Researcher: The target is a bacterial DUF4304 domain-containing protein: MDMKRWLDTLLSELQTEYLKSAGYRKQGRTFSRSRSGYTERFNVQGSSWNGTGVKWRFYLNVGIEFNDVPPELYWSYFSHTHWAARAEALVTDAPSDWNYDSNTDRVALKALLAQTIFAASRTLEARSADLRAEYLNKHYASRKSVGT

The starting antibody Fv, numbered sequentially along its heavy (HC) and light (LC) chains, is: VH: QVQLQQSDAELVKPGASVKISCKASGYSFTNFVMHWAKQKPEQGLEWIGYIIPNKSSTKYNEKFKGKATLTADKSSSTAYMQLNSLTSEDSAVYFCKRSPFAHWGQGTTLTVSS VL: DIQMTQSPASLSVSVGETVTITCRASENIIFMIAWYQQKQGKSPQLLVYAASKLLDGVPSRFSGSGSGTQYSLKINSLQSEDFGSYYCQHEFDFTMTFGGGTRLEIK

The predicted pose of the binder on its target:
């Protein structure tokens, strides 16, 4: 079984079954959706140890790009982001390691990913203003022309 | 194939405690949330709480805080529910359920009788 | 917590009839709903997941539909083995609540 293809197929199914109707677009292993004042992104990152004889796993990364702030942060899984974190940092009960093999229940894994993405999205919506302020404070010593 | 095998039926006296087991096979036990539910005869399903085996984190329905304690043993892929201070109101069938969707244990009947 | 309101509570119908069971969520659950069938003395069995996805091996006379807060399970040309109890349940967050159930009885 090609485990890279197994995951890519699962992510395509996740898009068509859950995320597309919620307004997400997919590029590679990254899902994005525009919100009021920002774009949220979710990236499925394969472990660097995959294919070395250890159990296959991935991580879920979350990024936010604010519309009115210049994109100055480059993060290896998001080309344009102002803030990024692992999903488990936003959602207390989210898995931190997503282990899988050819026997993994695909129905359940897709639904768990969808649950986690939607929970993280709700957290981002609740915290977007604070995350914007955090970014501006870290990367600009004072308020700049990018706004309030 | 996913299977959730629960421990055998229990007959216990009021005031006792019981520990019900749910052994998982056919999937990665630590990746998924394990729920417990209660069903009294001719009644609907009532959510008790969940455990996330990978983190040992739990959440309980308020009705069951202090009544139920959820634990898991990752090495044996087994979830446990302990029910304390049993009364006749605790007589029911108890199910474990892996989420999301699908797969229920066969149920464990608990009878609390003086 | 998300409340699930299921109706009707019971139905008395004949073999061959068409039945619709409905479930309303207290908030948008974005298709994250399951429908279960429970026979007396048995555990619930999944019929439909993700609002409309039929589990392999479930007869095609079962179908799920809905969006947002309103969801339905439909049984066409009811068969004698379809009598029992039916439950909806959300999977939207990590908590779990059930509809009150629908008892489907032969008339």
């Amino acid at each position: 079984m090609d485990m890279k293809r197994w995951l890519d197929t699962l992510l395509s199914e996740l898009q068509t079954e859950y995320l597309k109707s919620a307004g997400y677009r997919k590029q590679g292993r990254t899902f994005s959706r525009s919100r009021s004042g920002y774009t949220e992104r979710f990236n499925v990152q394969g472990s660097s140890w995959n294919g070395t004889g250890v159990k296959w796993r991935f991580y879920l990364n979350v990024g936010i790009e604010f519309n009115d702030v210049p994109p100055e942060l480059y993060w290896s899984y998001f080309s344009h982001t102002h803030w990024a974190a692992r999903a488990e940092a936003l959602v207390t009960d989210a898995p931190s390691d997503w282990n899988y093999d050819s026997n993994t229940d695909r129905v359940a894994l897709k639904a768990l990913l969808a649950q986690t993405i939607f929970a993280a999205s709700r957290t981002l919506e609740a915290r977007s203003a604070d995350l914007r302020a955090e970014y501006l404070n870290k990367h600009y010593a004072s308020r700049k022309s990018v706004g309030t | 194939q996913v299977q959730l095998q629960q421990s055998d039926a229990e007959l216990v006296k009021p005031g006792a405690s019981v520990k019900i087991s749910c052994k998982a096979s056919g999937y990665s036990f630590t990746n998924f949330v394990m729920h417990w539910a209660k069903q009294k005869p001719e009644q609907g399903l009532e959510w008790i709480g969940y455990i996330i085996p990978n983190k040992s984190s739990t959440k309980y329905n308020e009705k069951f805080k202090g009544k139920a304690t959820l634990t898991a043993d990752k090495s044996s892929s087994t979830a446990y529910m302990q029910l304390n201070s049993l009364t006749s109101e605790d007589s029911a069938v108890y199910f474990c359920k892996r989420s999301p969707f699908a797969h229920w244990g066969q149920g464990t009947t608990l009878t609390v009788s003086s | 917590d998300i409340q699930m309101t299921q109706s009707p509570a019971s139905l008395s119908v004949s073999v061959g009839e068409t039945v619709t069971i409905t479930c309303r969520a207290s908030e948008n659950i974005i298709f994250m709903i399951a429908w279960y069938q429970q026979k007396q003395g048995k555990s619930p069995q999944l019929l439909v997941y993700a609002a409309s996805k039929l589990l392999d091996g479930v007869p095609s006379r079962f179908s799920g539909s809905g969006s947002g807060t309103q969801y339905s399970l439909k049984i066409n040309s009811l068969q004698s083995e379809d009598f029992g109890s039916y439950y909806c349940q959300h999977e939207f967050d990590f908590t779990m609540t059930f509809g009150g159930g629908t008892r489907l009885e032969i008339k």

Modeller: All structures and outcomes here are computed predictions, untested by experiment.

Researcher: The first round is LC M32L+D93N. In CDR-L1, M32 touches target Y18, A111, A114, Q115 and F118; in CDR-L3, D93's backbone hydrogen-bonds to target Q115. What happens?

Modeller: It ranks below the starting design, which remains the baseline. L32 reaches only Y18 and Q115, N93 has no lasting contact, and HC S57 loses its bond to target D93. Either mutation could be responsible.

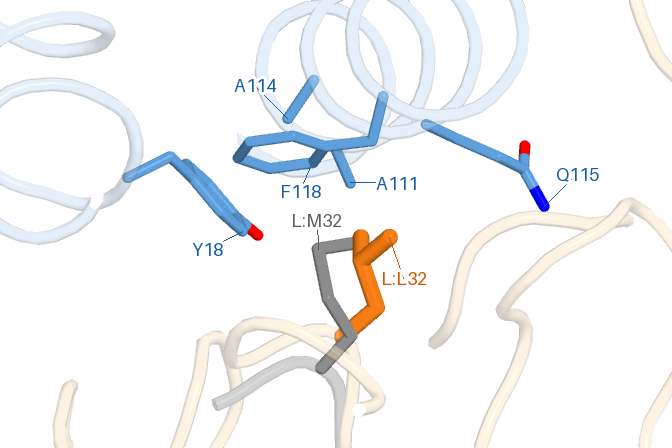
LC M32L, old side chain gray and new orange, with target Y18, A111, A114, Q115 and F118 in blue. Dashes in these pictures mark polar contacts in a single prediction; the text counts only contacts that most of the models share.

Researcher: What about HC N31F+P100F? N31, in CDR-H1, hydrogen-bonds to target N99's backbone; P100, in CDR-H3, lies against helical target residues A108, A111, L112 and Q115.

Modeller: The pair scores higher and becomes the baseline. F31 trades the bond for target P95, W98, L109 and L112, while F100 keeps proline's partners. Both rings plausibly bury more hydrophobic surface.

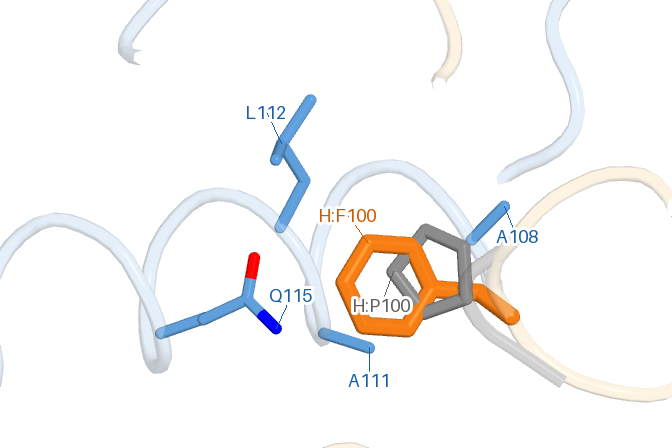
HC P100F with target A108, A111, L112 and Q115.

Researcher: Next is HC Y50F+F100I. Y50, in CDR-H2, hydrogen-bonds to target loop residue D93, and F100 covers that helix.

Modeller: It ranks far lower. The complex has no reliable predicted arrangement, so contacts cannot explain why. Losing the hydroxyl or introducing a β-branched side chain might each matter.

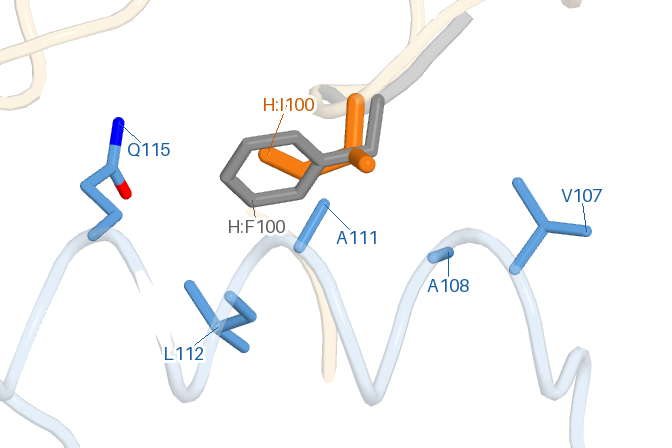
HC F100I with target V107, A108, A111, L112 and Q115.

Researcher: And HC S57R + LC Y49R? S57, in CDR-H2, hydrogen-bonds to target D93; framework Y49 touches target V107.

Modeller: They come out about level, leaving the baseline unchanged. R57 forms a salt bridge with D93, and R49 with target E17 while retaining V107. Repulsion between R49 and nearby target K110 may offset the gains.

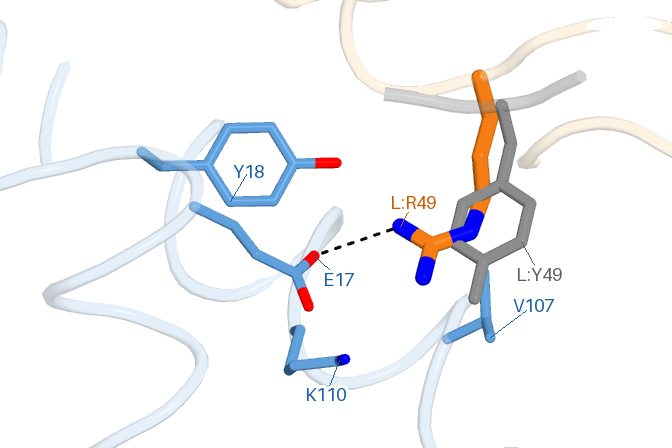
LC Y49R with target E17, Y18, V107 and K110.

Researcher: How does HC F31Y+F32Y fare? F31 meets target P95, W98, L109 and L112; neighboring F32 meets A108 and L112.

Modeller: The calculation strongly disfavors it. Y31 loses L109 and Y32 loses L112. This hydrophobic patch probably accommodates added hydroxyls poorly.

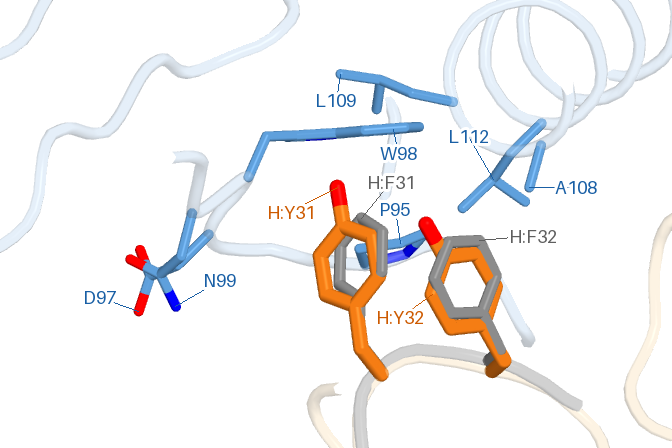
HC F31Y+F32Y with target P95, W98, A108, L109 and L112.

Researcher: Then HC I52N + LC M32L? I52, in CDR-H2, rests against target D93; M32 now touches target Y18, A111, Q115 and F118.

Modeller: This comes out far ahead and is the new baseline. N52 hydrogen-bonds to D93, L32 keeps all but F118, and LC E27 gains a salt bridge to target R122. An amide likely suits aspartate better than a hydrocarbon does. M32L also appeared in the lower-ranking first round, which points toward N52 without isolating it.

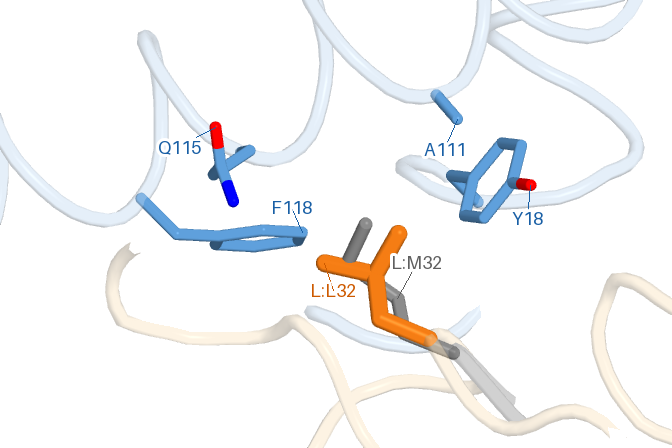
LC M32L with target Y18, A111, Q115 and F118.

Researcher: Consider HC F100Y + LC Y49H. F100 covers target A108, A111, L112 and Q115, and Y49 touches target V107.

Modeller: It scores below the baseline. Y100 hydrogen-bonds to Q115 and H49 keeps V107, but LC E27's salt bridge disappears. The new bond may not repay the added polarity on a largely nonpolar surface.

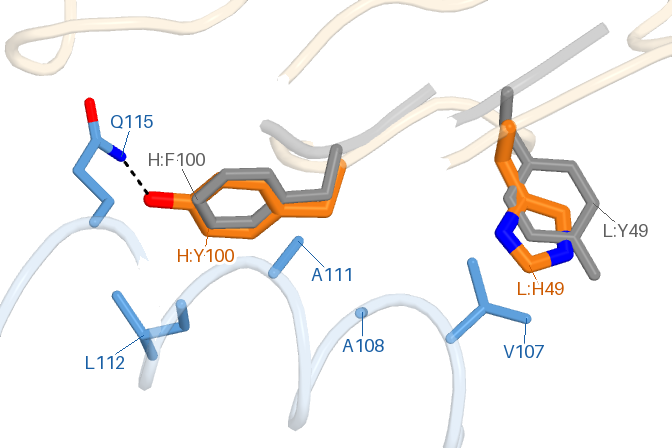
HC F100Y + LC Y49H with target V107, A108, A111, L112 and Q115.

Researcher: What of HC R98Y+F100H? R98, in CDR-H3, forms a salt bridge with target D105, beside F100's helical patch.

Modeller: That falls far behind in the prediction. Y98 hydrogen-bonds to D105 and touches target A108, while H100 loses target A111 and Q115. Giving up both charge pairing and hydrophobic coverage is the likely cost.

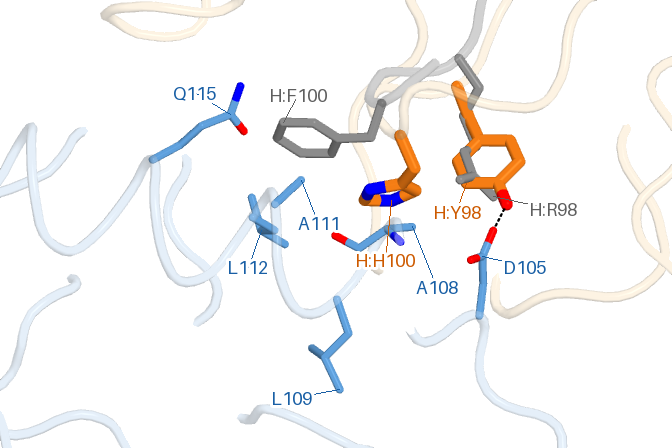
HC R98Y+F100H with target D105, A108, A111, L112 and Q115.

Researcher: And HC F100Y + LC Y49I, again replacing the rings on target A108, A111, L112 and Q115, and on V107?

Modeller: It ranks lower. Both replacements keep those partners, though LC E91's backbone bond to Q115 is lost. Y100 is common to both lower-ranking pairs and so is suspect, but each also removes Y49.

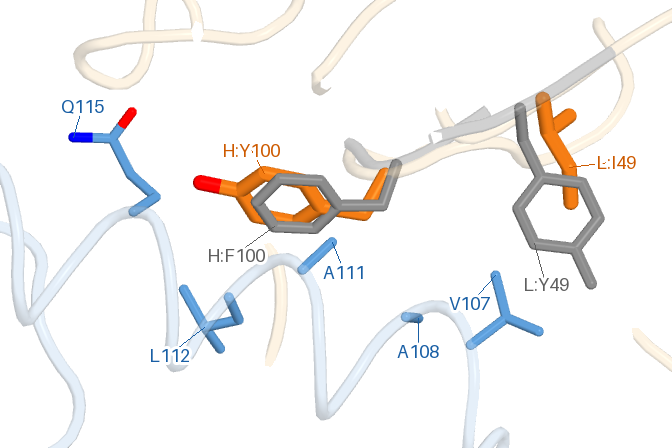
HC F100Y + LC Y49I with target V107, A108, A111, L112 and Q115.

Researcher: Now HC S57H + LC I30H. S57 hydrogen-bonds to target D93; I30, in CDR-L1, touches target F118.

Modeller: The calculation favors this pair, making it the baseline. H57 keeps the bond and also lies against target T92 and D93, while H30 stays on F118. Histidine's ability to both bond and cover surface may help, though the credit cannot be divided.

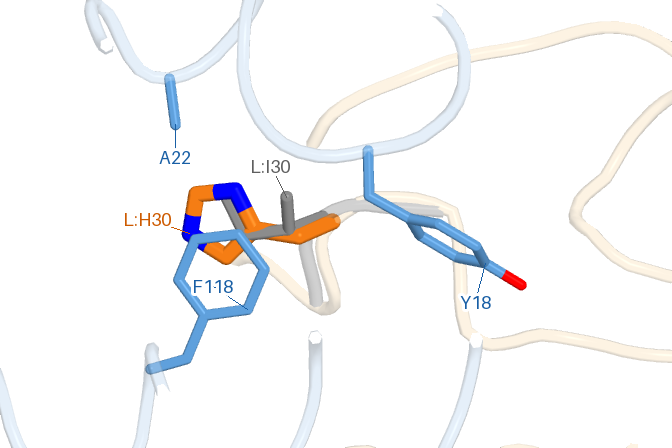
LC I30H with target Y18, A22 and F118.

Researcher: How about HC F100W + LC E91G? F100 sits on its helical patch, and E91, in CDR-L3, bonds to target Q115 through its backbone.

Modeller: The baseline stays ahead. W100 keeps the patch and hydrogen-bonds to Q115, and G91 preserves the backbone bond. The contacts offer no explanation; tryptophan's bulk or glycine's flexibility might.

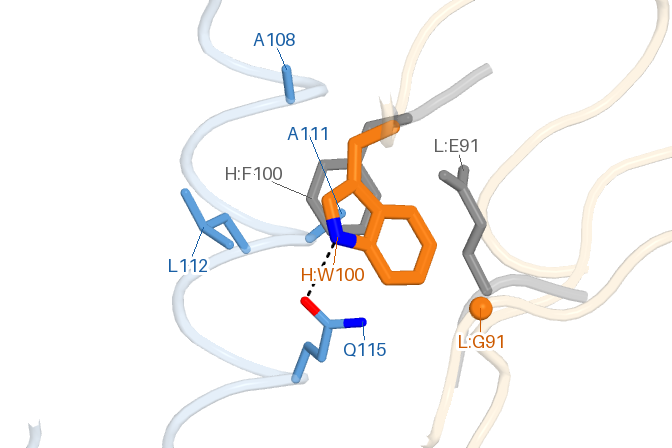
HC F100W with LC E91G and target A108, A111, L112 and Q115.

Researcher: Next comes HC F101I + LC Y49F. F101, in CDR-H3, spans target V107 and A111; Y49 also touches V107.

Modeller: It scores lower. Both retain V107, but I101 misses A111, suggesting that the ring's reach matters.

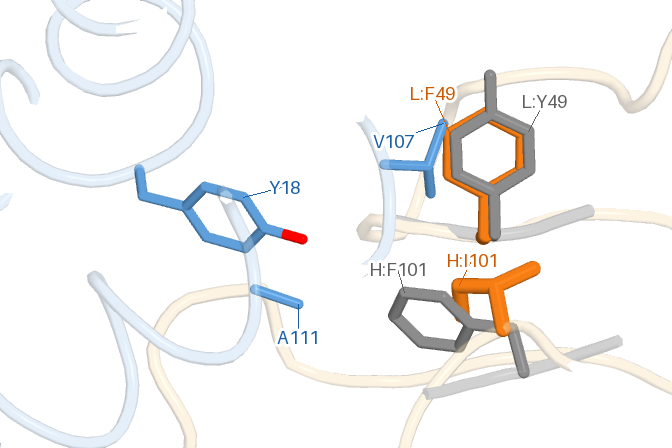
HC F101I + LC Y49F with target Y18, V107 and A111.

Researcher: And LC E91T+F94L? E91's backbone bonds to target Q115; F94, also in CDR-L3, meets target V91, D93 and Q115.

Modeller: The prediction puts it behind. T91 keeps the bond, but L94 touches only Q115, and HC K55 and H57 lose target T92. The larger ring may help seat that target loop.

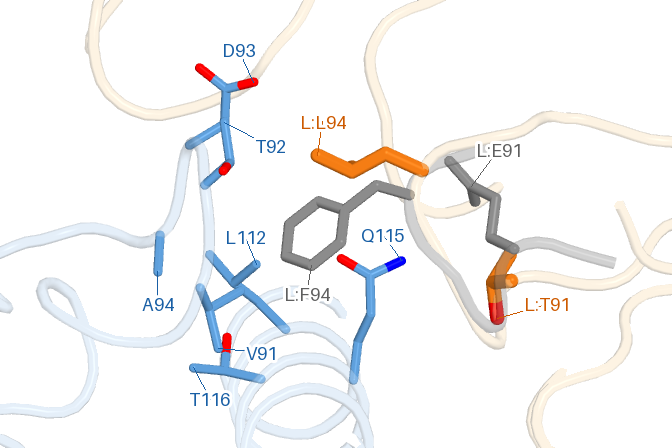
LC E91T+F94L with target V91, T92, D93 and Q115.

Researcher: What about HC H57T+F101I? H57 contacts target T92 and bonds to D93, while F101 spans target V107 and A111.

Modeller: It scores far below the baseline. T57 keeps the bond but loses T92, and I101 again misses A111. The drop exceeds the earlier one with F101I, hinting that H57 contributes.

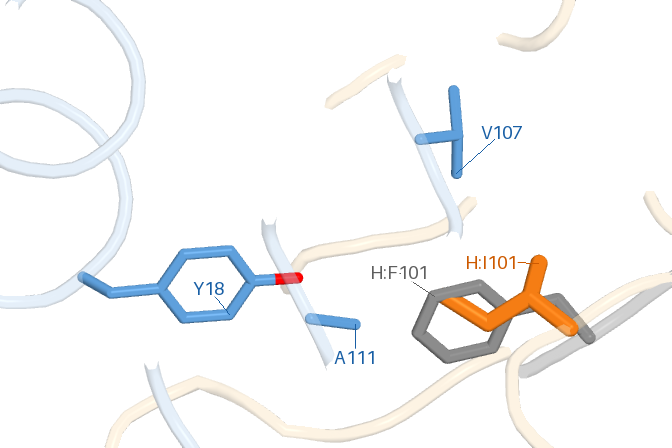
HC F101I with target Y18, V107 and A111.

Researcher: Then HC F100L + LC F94M? F100 covers target A108, A111, L112 and Q115; F94 meets target V91, D93 and Q115.

Modeller: They roughly tie, and the baseline stands. L100 keeps all but Q115, which M94 only grazes. Leucine apparently supplies adequate hydrophobic cover, but the contacts don't explain why losing F94 is tolerated here.

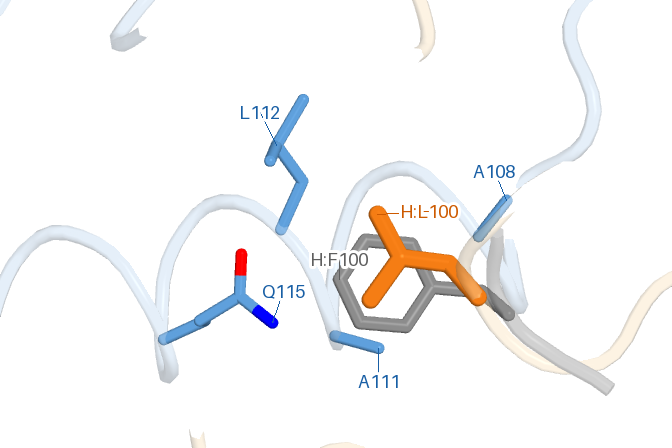
HC F100L with target A108, A111, L112 and Q115.

Researcher: Which design is best overall?

Modeller: The one carrying HC N31F+I52N+S57H+P100F and LC I30H+M32L, which ranks far above the start with a confidently predicted interface: VH: QVQLQQSDAELVKPGASVKISCKASGYSFTFFVMHWAKQKPEQGLEWIGYINPNKSHTKYNEKFKGKATLTADKSSSTAYMQLNSLTSEDSAVYFCKRSFFAHWGQGTTLTVSS VL: DIQMTQSPASLSVSVGETVTITCRASENIHFLIAWYQQKQGKSPQLLVYAASKLLDGVPSRFSGSGSGTQYSLKINSLQSEDFGSYYCQHEFDFTMTFGGGTRLEIK

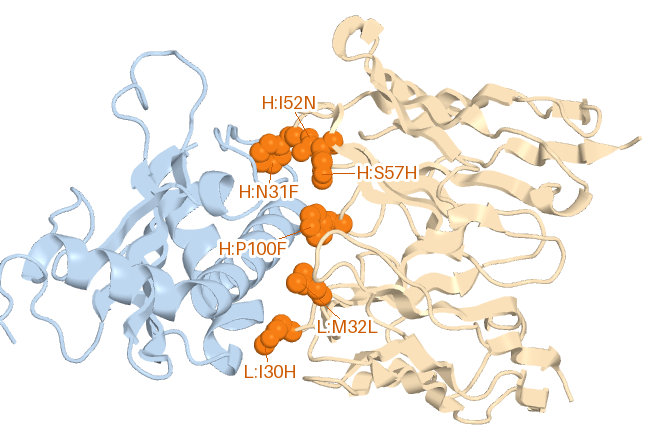
The final complex, target pale blue and binder pale orange, with side chains that differ from the start as orange spheres.

Researcher: What does this target want from a binder?

Modeller: Every round changed two residues, so single-position lessons are inferences. The predictions favor hydrophobic cover over target P95, W98 and the helix from V107 to L112, supplied by phenylalanines at HC 31, 32, 100 and 101; leucine may also serve at 100.

Target D93 suits hydrogen-bond donors at HC Y50, N52 and H57, and target D105 a positive partner at HC R98. On the light chain, the favored design places L32 against target Y18, A111 and Q115, and rings at 30 and 92 against target F118, while Y49 and F94 touch target V107 and V91.

The predictions argue against adding polar groups over the hydrophobic patch, shrinking HC F101, or removing Y50's hydroxyl or R98's charge. Extra hydrogen bonds and salt bridges alone do not reliably raise a design's rank.